Engineer: The target is a zinc finger CGNR domain-containing protein from Actinomycetes: MFRLDNDTLAFRFTATLTNRNGSRFERLTSPQRLELWLRANDLMDTPTTATEDDLRGAQDLREAIHRIGTAVCEDRRASRADVGIVNTASELGDAHLVLESGRALWKSAGDNPIRDALSIVAADAIAVLGGPDHDRVKACQGDGCTGLYVDTSRGNNRRWCSMNICGNKAKKSAMTARAD

The starting design is a 93-residue minibinder: GSGGSSDEDEERAAAAFARLRRFIRLFRRALRALRRRSTPRSRRRLRALILRVIREFAAYERAAGGSGSPLVRFMRWVVDSKVRSYRRFVAAN

Computed backbone of the complex, before any changes:
């Protein structure tokens, strides 16, 4: 199942793969799963058939975002190649917002609605990783998770990408360790 | 000679990448305009632009050291998508 509880769109996208250093739980297992994720995040409003090439492009973008976010957490420079992928995805998409019936809706104006939707994700990644939230980008302290998030807590002391999942796992592990 | 070849290779790849991105933008703009108003001249320009995109990708791929890098693979996806868009436009006309 998709992990949709991250408030940062770009990191909700990178959470389609978790446990990167271990079991590697891939959630974008087919073009149809990519379509479903994009619609679940309101990035497409019409049915569009994704191709295997679209899936691979989406996964390449996802991993570039994750590597840049990881570099930010480690106070390292992102690679030029990863920045190139994210900048290209952002620049070469063609999507815009419209206001309809009081709601913001994304409209694709380009020749590939999948790439246009992914350009929205890439733009969000740039805004977060290169903007005022840069110093609040963090890696989840959940064992093996590899999730990224923006810490919006007052004390800048949030430890998990998902309190409901990773935070609860850590609480259960601490309780089990004390009982032993 | 071979001295400084790494820096020169990086500069060549960066220049080729910049040209590639520019011609992709020009192709996109030309295709959008042509969907609104199609003329023999605008169709010839669109064809010239897609051929230029293909040539600039090949130059970028060569300068970047082949097809193995993540950025080269990503740009191949972008370029292939533009080629398909061009073919669909031609087939519809």

How does it sit?

Analyst: Binder helix 1 faces target E91, L92 and D94, largely through arginines. Helix 3 lays hydrophobic side chains along target A81 to A89 and also reaches target D53, D54, D111 and R115. All structures and outcomes here are computed predictions, not laboratory measurements.

Engineer: What happens with F17A and S81L in the binder?

Analyst: F17 grazes target G84 and T88, and S81 hydrogen-bonds to target R115. The mutant ranks lower than the start, our baseline, and has no reliable placement. Leucine cannot make that hydrogen bond, but either mutation could be responsible.

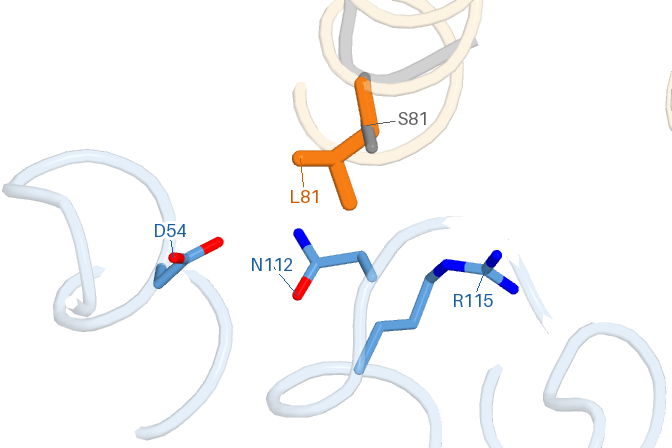
S81L beside target D54, N112 and R115, with the old side chain gray, the new one orange and target residues blue. These views use one predicted model apiece and draw its polar contacts as dashes; the text goes by what most predictions agree on, which may be fewer bonds.

Engineer: And F17Y with L71M?

Analyst: F17 again brushes the target, while L71 rests on target A81, G84 and I85. The pair is predicted to impair binding. The modelled complex is too uncertain to show why.

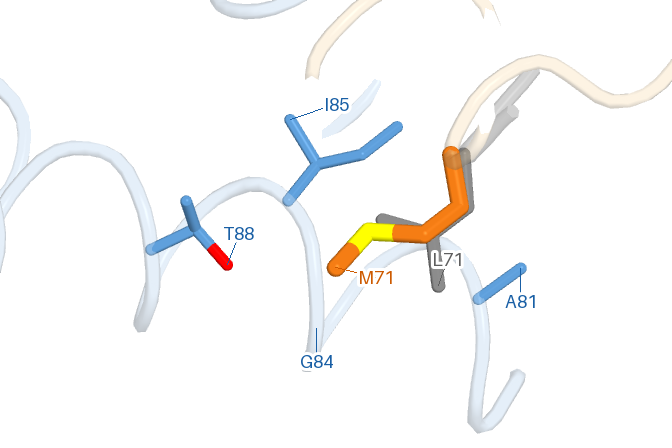
L71M beside target A81, G84, I85 and T88.

Engineer: What about F74L and W77R?

Analyst: F74 covers target I85, T88 and A89. W77 lies against target G57 and R115 and hydrogen-bonds to target D54 and the D53 backbone. This mutant ranks far lower, with no dependable pose. Removing both aromatics may cost helix 3 too much packing surface.

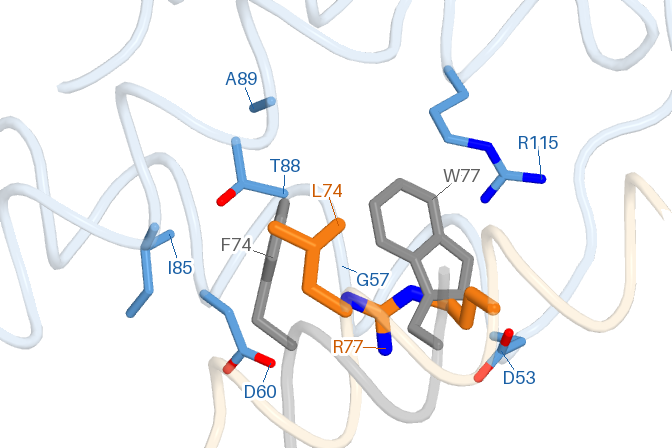
W77R and F74L near target D53, G57, I85, T88 and R115.

Engineer: And R21L with W77F?

Analyst: R21 forms a salt bridge with target E91, and W77 sits by target D53 and D54. The mutant ranks lower, and its position is unclear. Phenylalanine lacks tryptophan's hydrogen-bond donor, which may matter, though R21L could contribute.

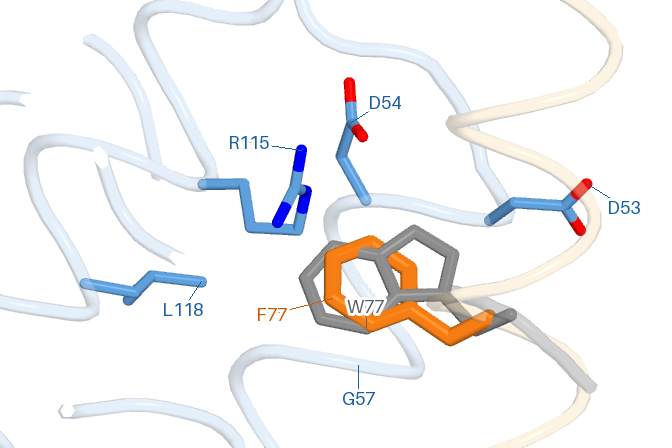
W77F among target D53, D54, G57, R115 and L118.

Engineer: What does S85D do?

Analyst: S85 touches target D111 and hydrogen-bonds to it. The ranking hardly moves. Aspartate pairs with target R115 but sits near the like-charged target D111, so attraction and repulsion may cancel.

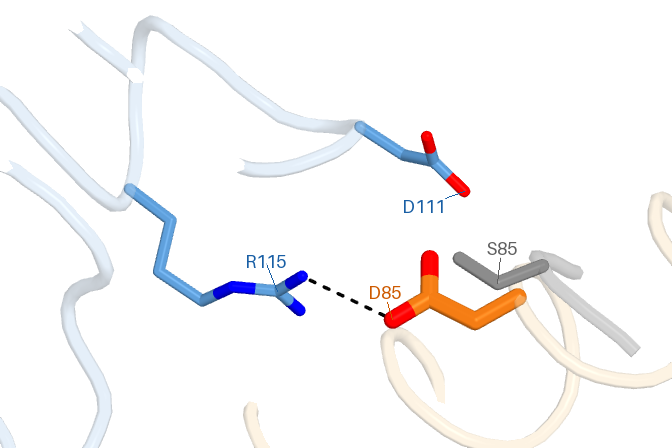
S85D with target D111 and R115.

Engineer: How about R84I and R88S?

Analyst: R84 bridges to target D53, and R88 hydrogen-bonds to the backbone of target D111. Predicted binding is about the same, so the start remains the baseline. Neither replacement holds a steady contact, suggesting those polar links add little.

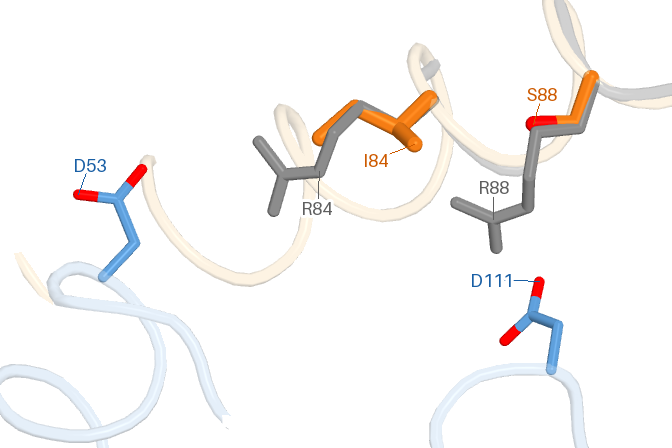
R84I and R88S with target D53 and D111.

Engineer: And A14D with R21M?

Analyst: In helix 1, A14 has no lasting contact and R21 pairs with target E91. The mutant is predicted to improve binding and becomes the baseline. D14 forms a salt bridge with target R80, while M21 settles against target T88 and L92. The added charge pair, the nonpolar packing or both could help.

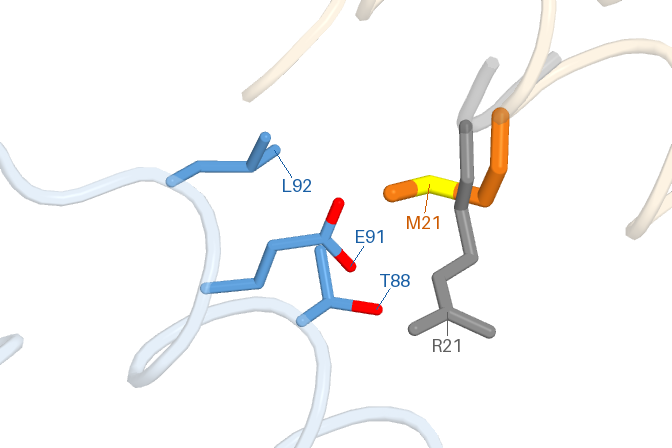
R21M beside target T88, E91 and L92.

Engineer: What about R28K together with S85D?

Analyst: R28 leans on target L92 and hydrogen-bonds to the backbone of target L92 and G93. S85 bonds to target D111. This ranks higher, and both mutations carry forward. K28 bridges to target D94, D85 bridges to target R115, and binder V78 now meets target L92. S85D alone is neutral on the earlier baseline, which hints at the lysine, though the two may cooperate.

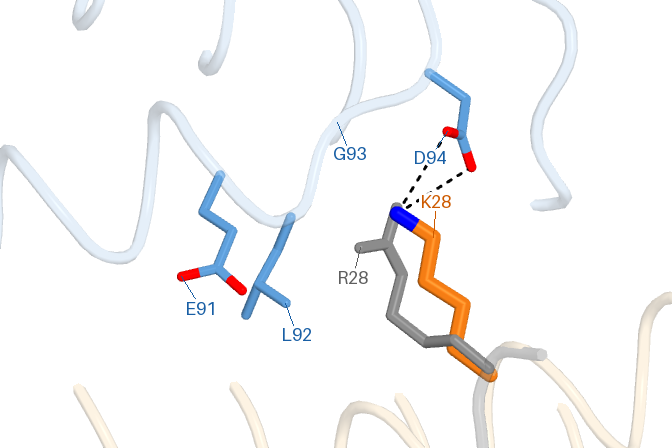
R28K near target E91, L92, G93 and D94.

Engineer: How does V78Y fare?

Analyst: V78, in helix 3, touches target L92. The mutant ranks far lower. Tyrosine keeps that contact and adds target R115, so the contacts don't explain the drop. The ring may be too bulky here.

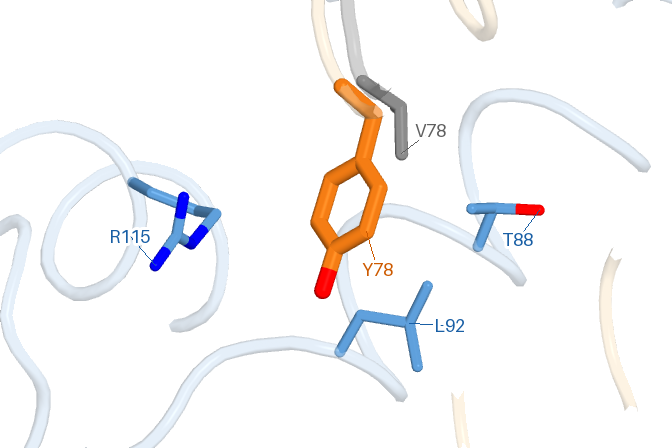
V78Y with target T88, L92 and R115.

Engineer: And L71I with M75V?

Analyst: L71 lies on target A81, G84 and I85, and M75 on target T88. The pair is predicted to impair binding severely, leaving no trustworthy pose. Both replacements are beta-branched, which may strain helix 3, and valine has less reach than methionine.

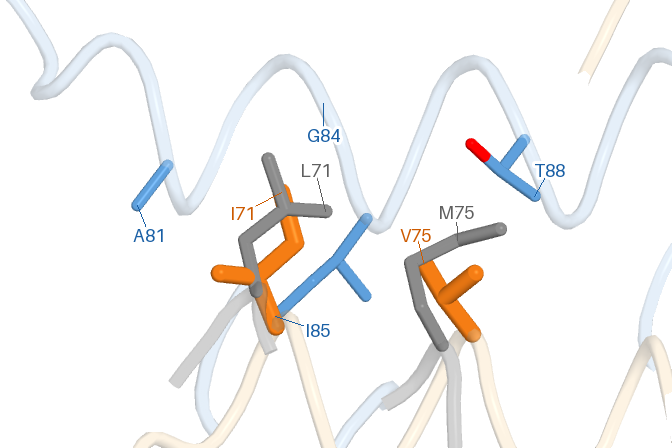
L71I and M75V beside target A81, G84, I85 and T88.

Engineer: What does F23Y do?

Analyst: F23, in helix 1, makes no consistent target contact. The mutant ranks about level with the baseline. Tyrosine makes none either, probably because this position lies outside the interface.

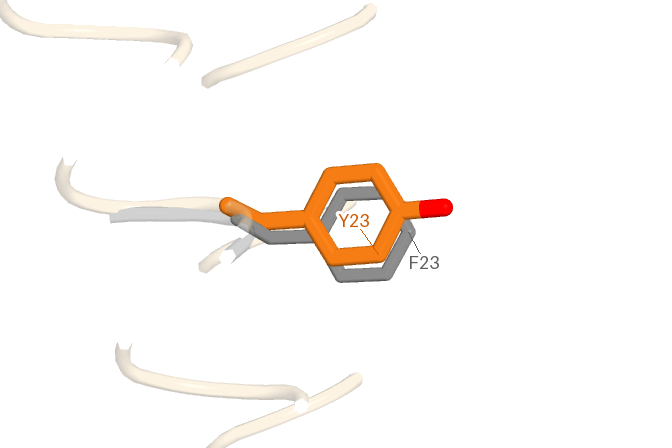
F23Y, with no target residue near enough to draw.

Engineer: And L71A?

Analyst: L71 spans target A81, G84 and I85. Predicted binding is essentially unchanged, and the baseline keeps leucine. Alanine retains only target I85, but binder F17 gains contact with target G84, and binder R73 with target D60. These may compensate, or leucine's bulk may be dispensable.

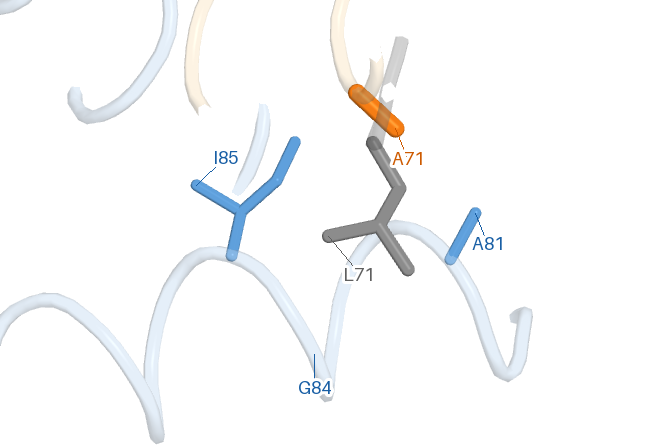
L71A beside target A81, G84 and I85.

Engineer: What about K28L and P70D?

Analyst: K28 pairs with target D94, and P70 skims target R67 and I85. This mutant ranks lower. L28 gives up the salt bridge and only grazes target L92. D70 pairs with target R67 but approaches the negative target D82. The lost bridge or the new repulsion could outweigh the gain.

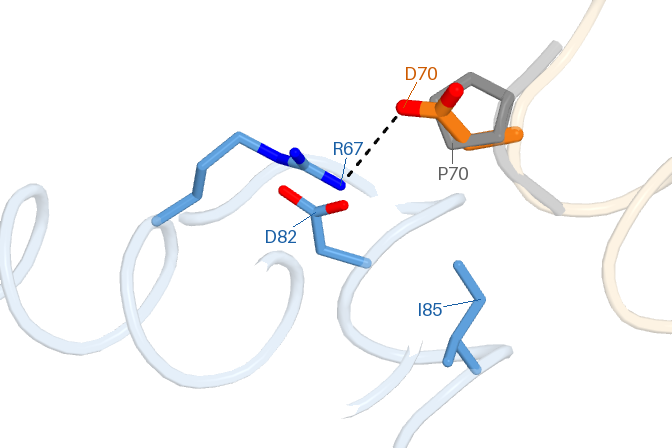
P70D near target R67, D82 and I85.

Engineer: How about V78H?

Analyst: V78 sits against target L92. The mutation is predicted to impair binding. Histidine reaches target T88, L92 and R115, yet as with tyrosine, wider contact doesn't help. This site seems to prefer a small nonpolar side chain over a polar ring.

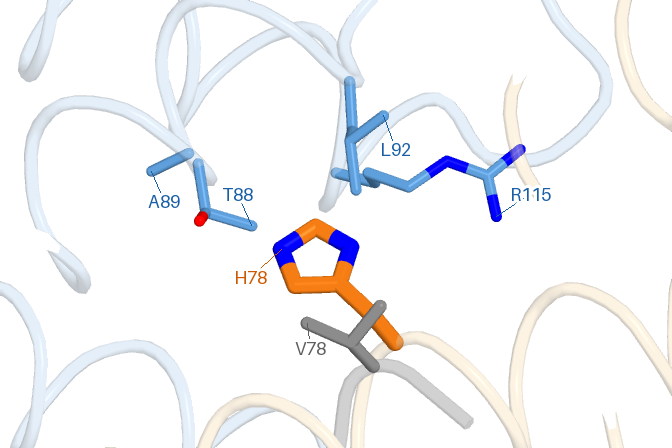
V78H among target T88, A89, L92 and R115.

Engineer: And F17N with R25K?

Analyst: F17 lightly touches target T88, and R25 bridges to target E91. The mutant ranks lower. K25 preserves the bridge, N17 has no stable contact, and binder W77 loses its hydrogen bond to target D54. Asparagine's weak helix preference may contribute, but neither mutation is isolated.

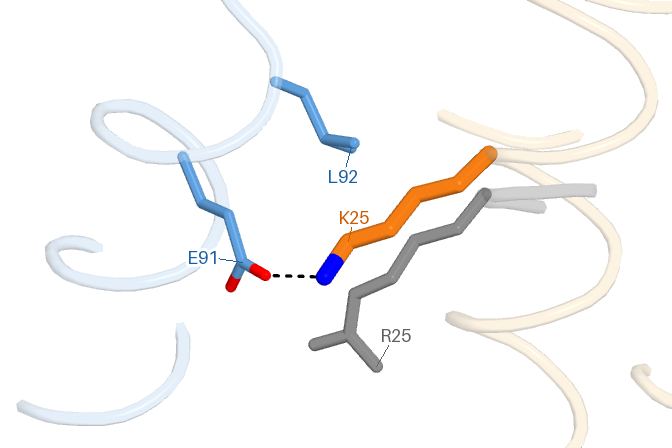
R25K with target E91 and L92.

Engineer: What do D14E and M21L do?

Analyst: D14 pairs with target R80, and M21 rests on target T88. Together the mutations are predicted to impair binding. E14 keeps the salt bridge, while L21 scarcely reaches target T88. Looser packing is a plausible cause, though the longer acid may also matter.

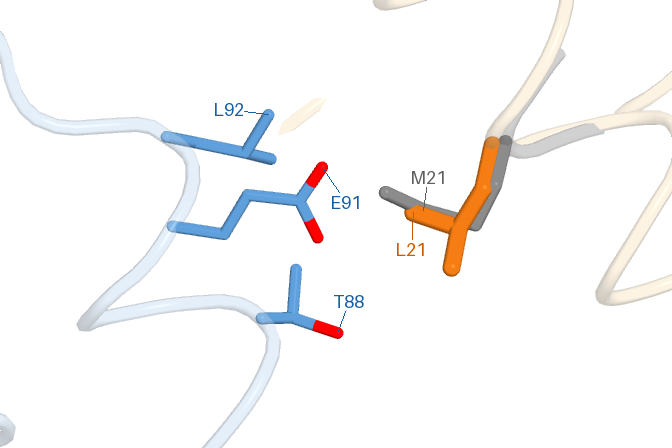
M21L beside target T88, E91 and L92.

Engineer: And E10R?

Analyst: E10 lies against target R80 in a salt bridge. The ranking stays about the same, so E10 remains. Arginine still touches target R80 despite the like charge. Binder D14 may be partner enough for that residue.

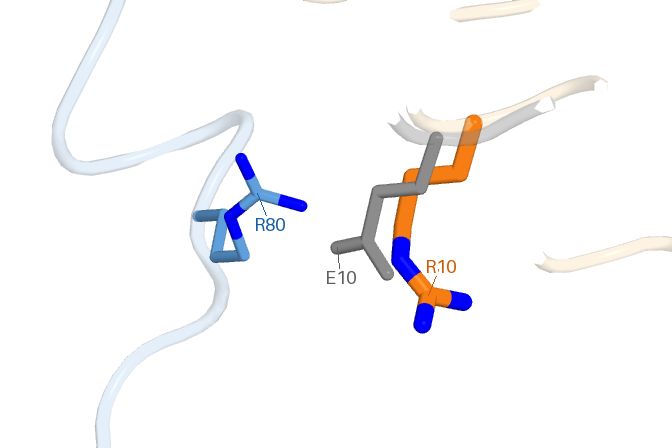
E10R with target R80.

Engineer: What about K82F?

Analyst: K82, in helix 3, holds its positive charge near target R115. The mutant ranks far higher and becomes the baseline. F82 presses against target L92 and R115, and binder M21 regains contact with target L92. The ring probably removes a repulsion while covering the leucine and the arginine's side chain.

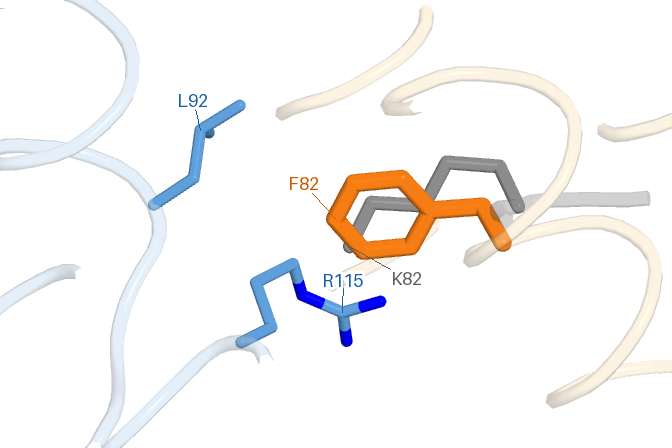
K82F with target L92 and R115.

Engineer: Which design is best overall?

Analyst: The one carrying A14D, R21M, R28K, K82F and S85D, which ranks far higher than the start and has a confidently predicted interface: GSGGSSDEDEERADAAFARLMRFIRLFKRALRALRRRSTPRSRRRLRALILRVIREFAAYERAAGGSGSPLVRFMRWVVDSFVRDYRRFVAAN

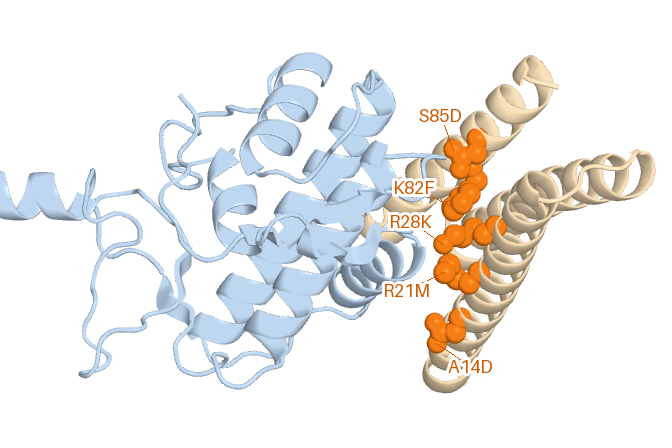
The final complex, with the target pale blue, the binder pale orange and side chains that differ from the start as orange spheres.

Engineer: What does this target want from a binder?

Analyst: The predictions favor a nonpolar center over target I85, T88 and L92, supplied by binder M21, I24, F74, M75 and F82, with binder W77 beside target D54. The clearest single gain is phenylalanine in place of lysine at binder position 82, against target L92 and R115. Support for the methionines and the other aromatics comes from paired mutations, so it is less certain.

Around that center, they favor matching charges: binder D14 for target R80, binder R25 for target E91, and binder K28 and R32 for target D94. Binder positions 10, 23, 84, 85 and 88 tolerate the substitutions tried, and position 71 accepts alanine.

They disfavor tyrosine or histidine at binder position 78, replacing binder F74 and W77 together, and beta-branched residues at both 71 and 75. Extra contacts alone don't ensure better predicted binding, so each side chain should suit its site in size and charge.